Designing a nanobody against an EthD family reductase

The target, a bacterial EthD family reductase or one domain of it: MTNDEGRTNSTFVIRPLSFVKTQMLKVISLLKRRDDMSREEFYNWAMEHGERGKNIPTLKQYRINVARLDEPEAAFDAISEMWFDDVAAFDAGFATEVGKAAREDAMAHCSQRVHVRVEENILK

The starting binder, a 118-residue nanobody: EVQLVESGGGLVQPGGSLRLSCTASGMDISKYLMGWYRQAPGNQRELAATINIEGSTYYADSVKGRFTISRDKNTVYLQMNSLKPEDTAVYYCHLYRWNWRGSDIEYWGQGTQVTVSS

Structure prediction before any mutation:
């Protein structure tokens, strides 16, 4: 029962517990290293790449998840998570010099890049 | 032969308004992310506002609520209200589109000066 029940009458109203979702846009990037890179070389690149890309002016939160070395059959070598206020902020950020440089850098170091704009649902 | 021509800059008192225009020739601007950047003396060029191909807008915090970006055919506008001395800068029109091969298509105007001073 939420505190937003406005008034009572002879009928009890039950509202499900709901979460106000942020209207933030989340973008997942799946990255696979070039064939000529070791996993260690890719890890080092990913950290440096992230240090440059965190300065995209519209980027609100940024995480880079690098595949564990004890996962030799991982499908991707890194997964990045980026949060923007909305699609317009995402478009604006990647049109800046920092954003363009980050995209070009990723293109030069990855054999595969897949980007998905997602709706994040936090269940627990 | 793509050209971007900005106009509408000038000297204005604090609290005043200006409307910047950027007219494109030789292209269809509806396929581009369009924006306004500004550069104050001694500073790096910074993003002020954009409008994407779907018409959704982004504003930097420093201008939100005071500036409005819009577009009409081959012209993009920046309506600037409640101007402050801190808004003094050269304003640049910017058109940008990422192409499928990863090469960018980008055009900059030459800039128009906005000076807010009493």
């Amino acid at each position: 029962m939420t505190n937003d029940e406005g008034r009572t009458n002879s009928t009890f109203v039950i509202r499900p517990l709901s979460f106000v979702k942020t209207q933030m846009l989340k973008v997942i990037s799946l990255l696979k290293r070039r064939d000529d890179m070791s996993r260690e070389e890719f890890y080092n690149w990913a950290m440096e790449h992230g240090e440059r890309g965190k300065n995209i002016p519209t980027l609100k939160q940024y995480r880079i998840n690098v595949a564990r070395l004890d996962e030799p059959e991982a499908a991707f070598d890194a997964i990045s998570e980026m949060w923007f206020d909305d699609v317009a902020a995402f478009d604006a950020g990647f049109a800046t010099e920092v954003g363009k440089a980050a995209r070009e850098d990723a293109m030069a170091h990855c054999s595969q890049r897949v980007h998905v704009r997602v709706e994040e649902n936090i269940l627990k | 032969e793509v050209q971007l021509v900005e106009s509408g800059g000038g000297l204005v008192q604090p609290g005043g308004s200006l409307r910047l225009s950027c007219t494109a020739s030789g292209m269809d601007i509806s396929k581009y992310l369009m924006g306004w950047y500004r550069q104050a003396p001694g500073n790096q060029r910074e993003l002020a506002a954009t409008i994407n191909i779907e018409g959704s807008t982004y504003y930097a915090d420093s201008v939100k609520g005071r500036f409005t970006i819009s577009r009409d055919k081959n012209t993009v506008y920046l309506q600037m209200n409640s101007l402050k001395p801190e808004d003094t800068a050269v304003y640049y029109c910017h058109l940008y589109r990422w192409n499928w091969r990863g090469s960018d298509i980008e055009y900059w105007g030459q800039g128009t000066q906005v000076t807010v001073s009493s």

The site is a largely helical surface of the target, where small alanines lie beside the charged Asp91, Lys100 and Arg103. All three binding loops of the nanobody, CDR1, CDR2 and CDR3, reach it, along with part of the framework. Numbering is sequential along each chain and follows no antibody scheme.

Every structure and outcome here is computed rather than measured, so a change in binding means a change in how a prediction rates the interface. Each candidate is built on and compared with the reference, the best design so far, beginning with the starting binder.

Problem. The binder's Ser56, in CDR2, only grazes the target's Ala88. What does Ser56Pro do?

Solution. It brings a large predicted loss and is dropped. No reliable bound arrangement emerges. Proline restricts the backbone and removes its amide hydrogen, which may prevent the loop from taking the shape it needs.

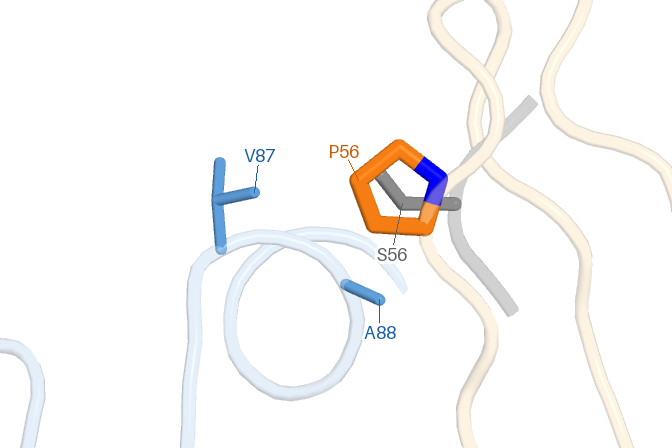
Ser56Pro near the target's Val87 and Ala88, with the old side chain gray, the new one orange and target residues blue. Dashes in these pictures mark polar contacts in a single prediction; some don't hold up in repeat predictions, and the text doesn't count them.

Problem. In CDR1, Leu33 rests against the target's Asp91. How does Leu33His fare?

Solution. The candidate scores far below the reference, which stands, and its position on the target is uncertain. Histidine could in principle hydrogen-bond to aspartate, but its flat, polar ring may fit the space poorly.

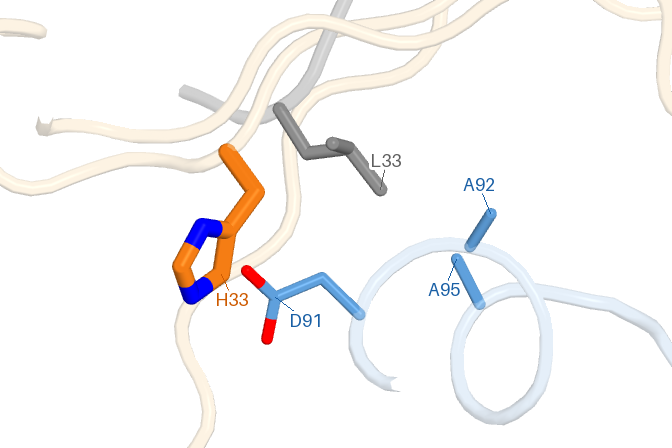
Leu33His with the target's Asp91, Ala92 and Ala95.

Problem. Arg101, in CDR3, lightly brushes the target's Met107. What follows from reversing its charge with Arg101Asp?

Solution. A predicted gain follows, and this candidate becomes the reference. Asp101 has only glancing contact with the target's Met107 and Arg113. Nearby, the binder's Trp100 now leans on target Arg103, and its Asp104 is no longer close to the similarly charged target Glu104. A negative side chain plausibly suits a loop near two target arginines, although Asp101 forms no steady salt bridge.

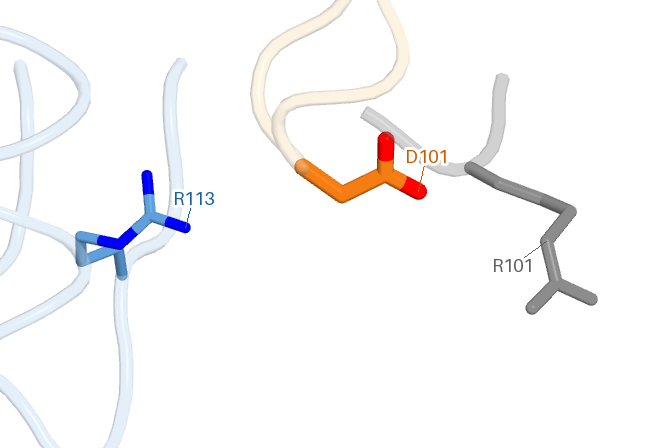
Arg101Asp near the target's Arg113, with the old binder laid onto the new pose.

Problem. The binder's Tyr58, in CDR2, lies across the target's Thr58, Ala88, Ala89 and Ala92. What is the effect of Tyr58Ser?

Solution. The mutation is computed to be strongly unfavorable and is discarded. Serine keeps only the Ala88 contact. CDR3 changes too: Tyr96 loses its hydrogen bond to target Arg103, and Trp100 comes away from target Phe94 and Arg103. The broad ring probably covers the alanine patch and helps seat the whole binder.

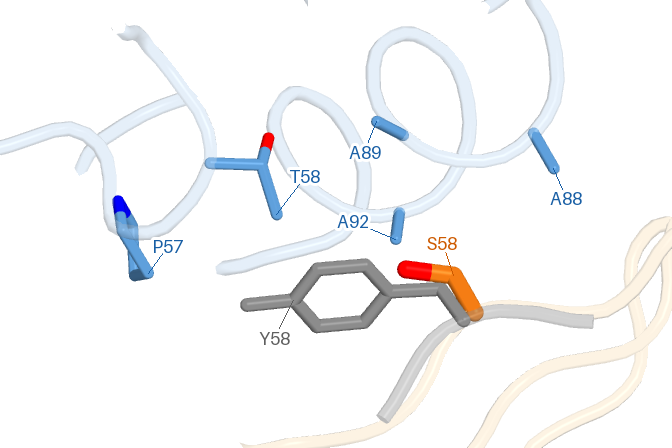
Tyr58Ser with the target's Pro57, Thr58, Ala88, Ala89 and Ala92.

Problem. Asn52, also in CDR2, hydrogen-bonds to the target's Asp91. How does Asn52Leu compare?

Solution. It is far inferior by the score, so asparagine stays. The prediction settles on no dependable complex. Leucine is similar in size but cannot donate a hydrogen bond, and it likely leaves the carboxylate covered without a partner.

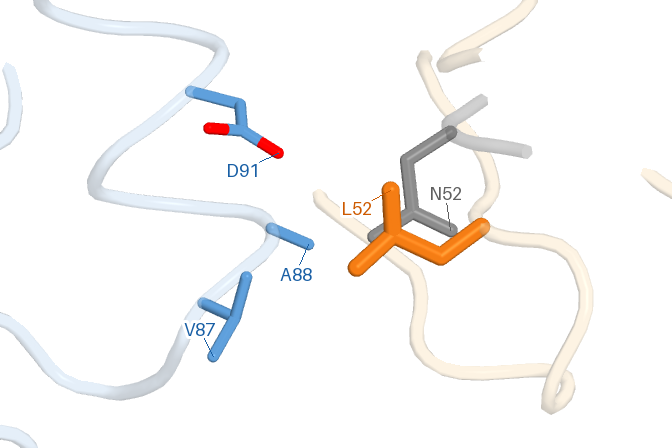
Asn52Leu with the target's Val87, Ala88 and Asp91.

Problem. Return to the binder's Leu33, against target Asp91. What happens with Leu33Phe?

Solution. The predicted loss is large, and the reference is unchanged. Again the binder cannot be placed with confidence. Phenylalanine is nonpolar, so histidine's polarity alone cannot explain both results; either ring may be too bulky or rigid here.

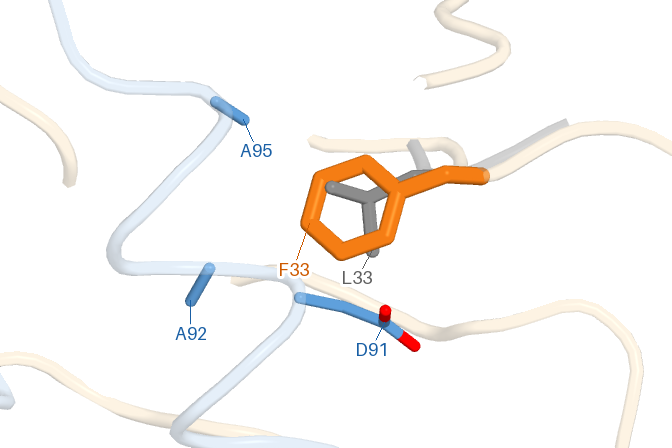
Leu33Phe with the target's Asp91, Ala92 and Ala95.

Problem. Leu33Thr puts a smaller side chain at that same contact with target Asp91. What is the result?

Solution. This candidate also scores far below the reference and is set aside, with no trustworthy docked structure. Since two rings and a shorter, polar side chain all lose, the position seems to depend on leucine's particular reach and shape.

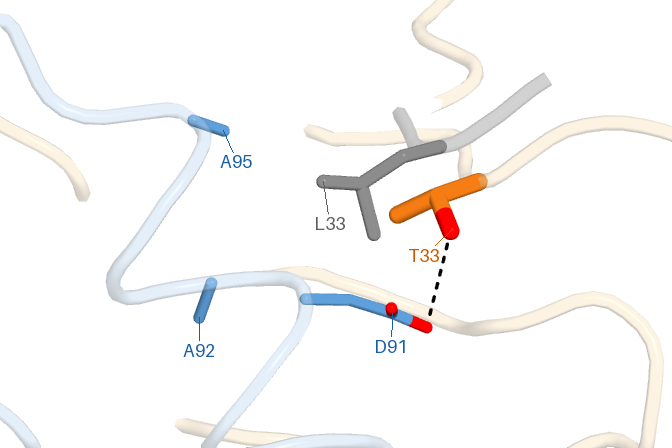
Leu33Thr with the target's Asp91, Ala92 and Ala95.

Problem. In CDR3, Tyr96 presses against the target's Ala95 and Lys100 and hydrogen-bonds to its Arg103. What does Tyr96Glu do?

Solution. It is computed to be highly unfavorable and is not kept. The binding geometry is too uncertain to assign contacts. Glutamate looks a natural partner for two positive residues, but it gives up the ring's packing surface, which may matter more.

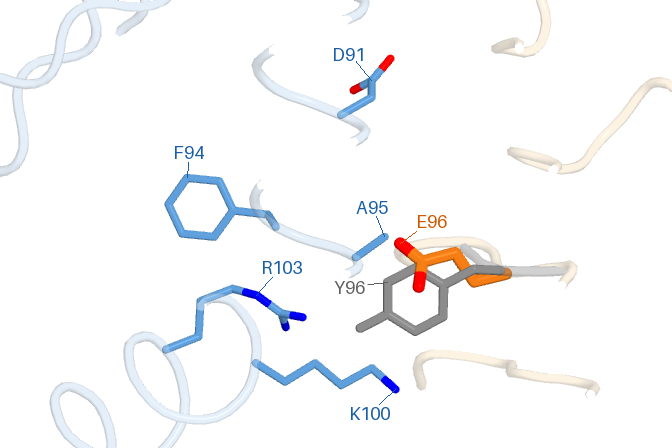
Tyr96Glu with the target's Asp91, Phe94, Ala95, Lys100 and Arg103, the variant laid onto the earlier design's pose.

Problem. Consider again the binder's Tyr58, over target Thr58, Ala88, Ala89 and Ala92. How does Tyr58Arg fare?

Solution. A large predicted loss leaves the reference in place, and no convincing complex appears. Arginine is long, but also flexible and charged. Taken with serine, it suggests that this patch prefers a flat, largely nonpolar face.

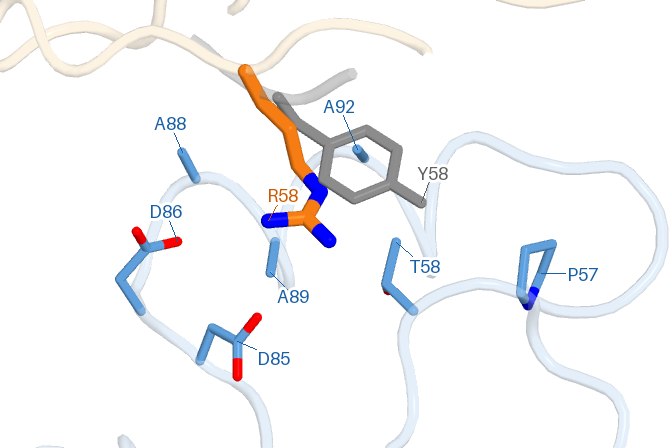
Tyr58Arg with the target's Pro57, Thr58, Asp85, Asp86, Ala88, Ala89 and Ala92.

Problem. Trp100, in CDR3, contacts the target's Phe90, Phe94, Arg103 and His115, and its backbone hydrogen-bonds to target Arg113. What comes of Trp100Asn?

Solution. The score is about level, and the reference keeps tryptophan. Yet Asn100 has no lasting target contact, the binder's Trp98 leaves target Phe90 and Phe94, and its Asp104 again approaches target Glu104. The contacts do not explain why so much can go at so little predicted cost.

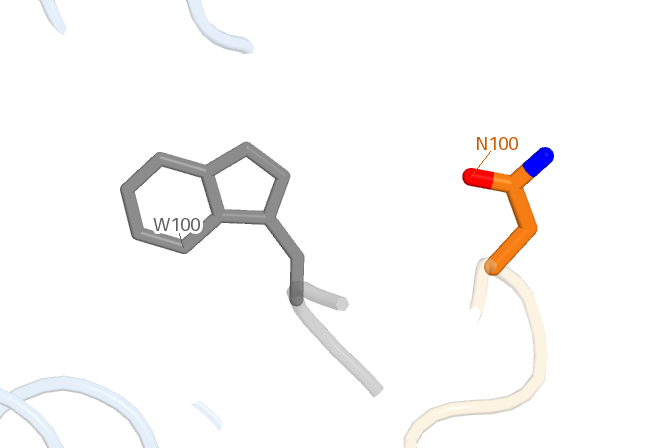
Trp100Asn, with the old binder laid onto the new pose and no target residue close enough to draw.

Problem. The binder's Ser56 still just skims target Ala88. What is the effect of Ser56Gly?

Solution. The candidate is superior by the score and becomes the reference, retaining Asp101. Gly56 skims Ala88 just as serine does, so contacts offer no explanation. Glycine allows backbone angles that are awkward for other residues, and a loop that needs this freedom would also account for the proline result.

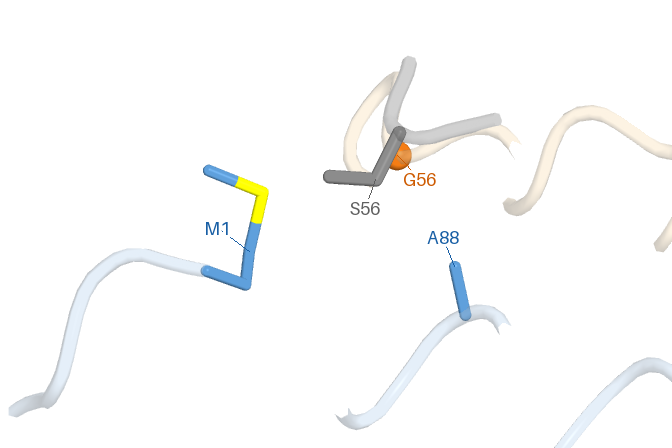
Ser56Gly with the target's Met1 and Ala88.

Problem. Asn99, in CDR3, makes only faint contact with the target's Arg103. How does Asn99Leu compare?

Solution. It scores below the reference and is dropped. Leu99 finds no steady partner on the target, while the binder's Trp98 loses target Phe94 and its Trp100 loses both Phe90 and Phe94. Asparagine may help shape the loop that presents these two rings.

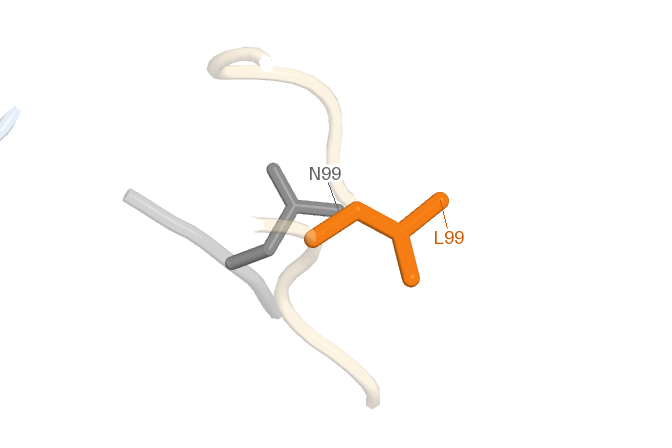
Asn99Leu, with no target residue close enough to draw.

Problem. The binder's Tyr96 still meets target Ala95, Lys100 and Arg103. What does Tyr96Glu do now that the reference carries Gly56?

Solution. There is a predicted loss, plain rather than large this time, and tyrosine stays. Glu96 forms salt bridges with target Lys100 and Arg103, and the framework's Tyr37 and Leu47 gain contacts with target Lys100 and Ala95, respectively. However, the binder's Thr50 leaves target Ala92, its Tyr58 leaves target Ala89, and its Trp100 loses the backbone bond to target Arg113. The charge pairs apparently do not repay the missing ring and the shifted fit.

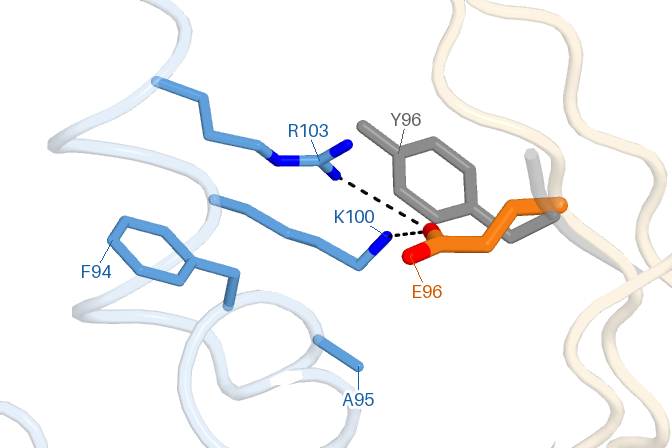
Tyr96Glu with the target's Phe94, Ala95, Lys100 and Arg103, the old binder laid onto the new pose.

Problem. Trp98, in CDR3, sits against the target's Phe90, Phe94 and Arg103. What follows from Trp98Phe?

Solution. The mutation is computed to be favorable and joins Gly56 and Asp101 in the new reference. Phe98 keeps all three contacts. The binder's Asn52 now touches target Ala88, the backbone of its Asn99 hydrogen-bonds to target Arg103, and its Tyr96 trades a hydrogen bond with Arg103 for one with the target's Phe94 backbone. The binder's Trp100 comes off Arg103. The smaller ring probably preserves aromatic packing while letting its neighbors settle.

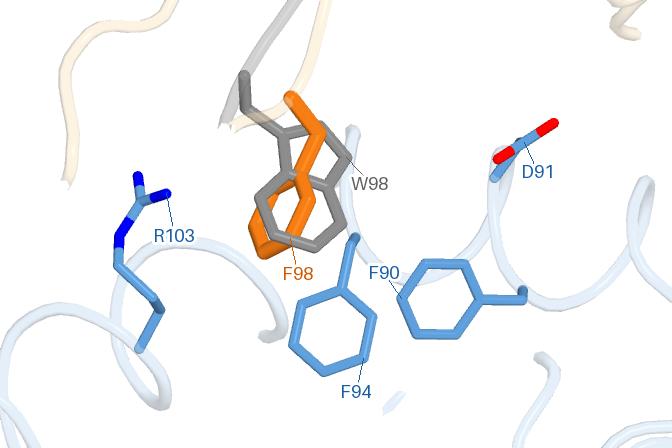
Trp98Phe with the target's Phe90, Asp91, Phe94 and Arg103.

Problem. Thr57, in CDR2, only just reaches the target's Ala88. What happens with Thr57Asn?

Solution. The score is essentially unchanged, and the reference stands. Asn57 keeps the same marginal contact, and the binder's Asn52 adds packing against target Asp91. Exchanging small polar residues at the rim probably matters little.

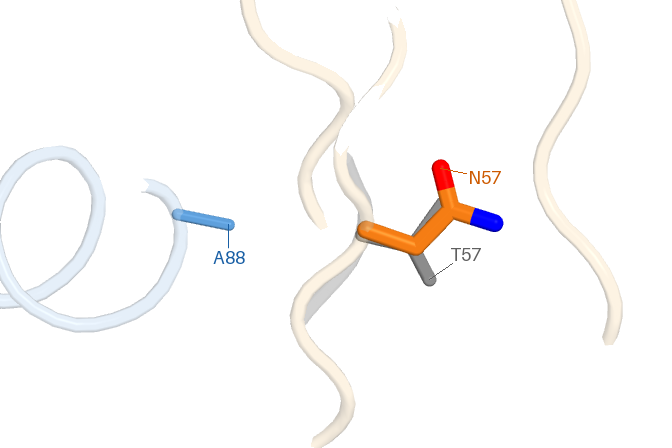
Thr57Asn beside the target's Ala88.

Problem. Asp28, in CDR1, has no persistent contact with the target. What does Asp28Thr do?

Solution. It is computed to be neutral and is not adopted. Thr28 also stays clear of the target, though the binder's Asn52 again gains packing against target Asp91. This charge seems too remote to count.

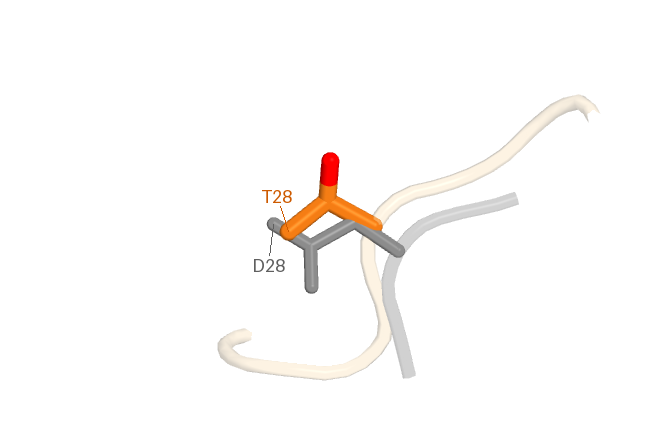
Asp28Thr, with no target residue close enough to draw.

The best design overall is Ser56Gly/Trp98Phe/Arg101Asp, which scores far above the starting binder and has a confidently predicted interface.

Its sequence is: EVQLVESGGGLVQPGGSLRLSCTASGMDISKYLMGWYRQAPGNQRELAATINIEGGTYYADSVKGRFTISRDKNTVYLQMNSLKPEDTAVYYCHLYRFNWDGSDIEYWGQGTQVTVSS

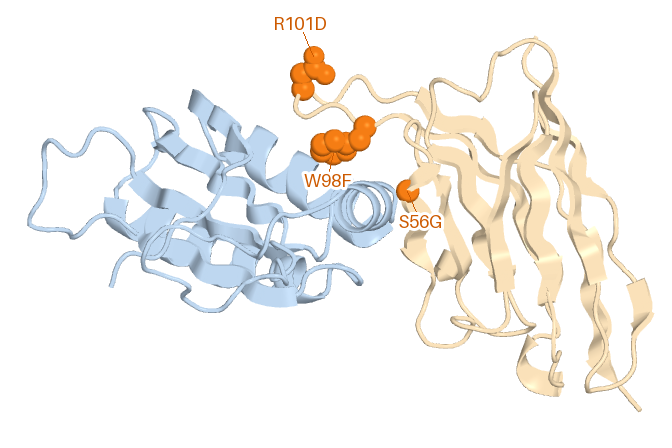
The whole final complex, with the target pale blue, the binder pale orange and the side chains that differ from the start as orange spheres.

What does this target want from a binder? Along its helical face, the predictions favor leucine at binder position 33 and the hydrogen-bonding asparagine at 52, both against target Asp91. They favor tyrosine at 58 over target Thr58 and Ala92, and tyrosine at 96 against target Ala95 and Lys100. At 98, phenylalanine is preferred to tryptophan against target Phe90, Phe94 and Arg103. The binder's Asp104 and Glu106 form salt bridges with target Arg103 and Lys100, respectively, though neither is tested by mutation.

Positions with little direct side-chain contact matter too: the predictions favor glycine at binder position 56, asparagine at 99 and aspartate over arginine at 101. Positions 28, 57 and even the well-connected 100 tolerate the one replacement tried at each. The changes to avoid, by these predictions, are proline at 56, leucine at 52 or 99, a ring or threonine at 33, and giving up the tyrosine at 58 or 96, even where the replacement offers salt bridges.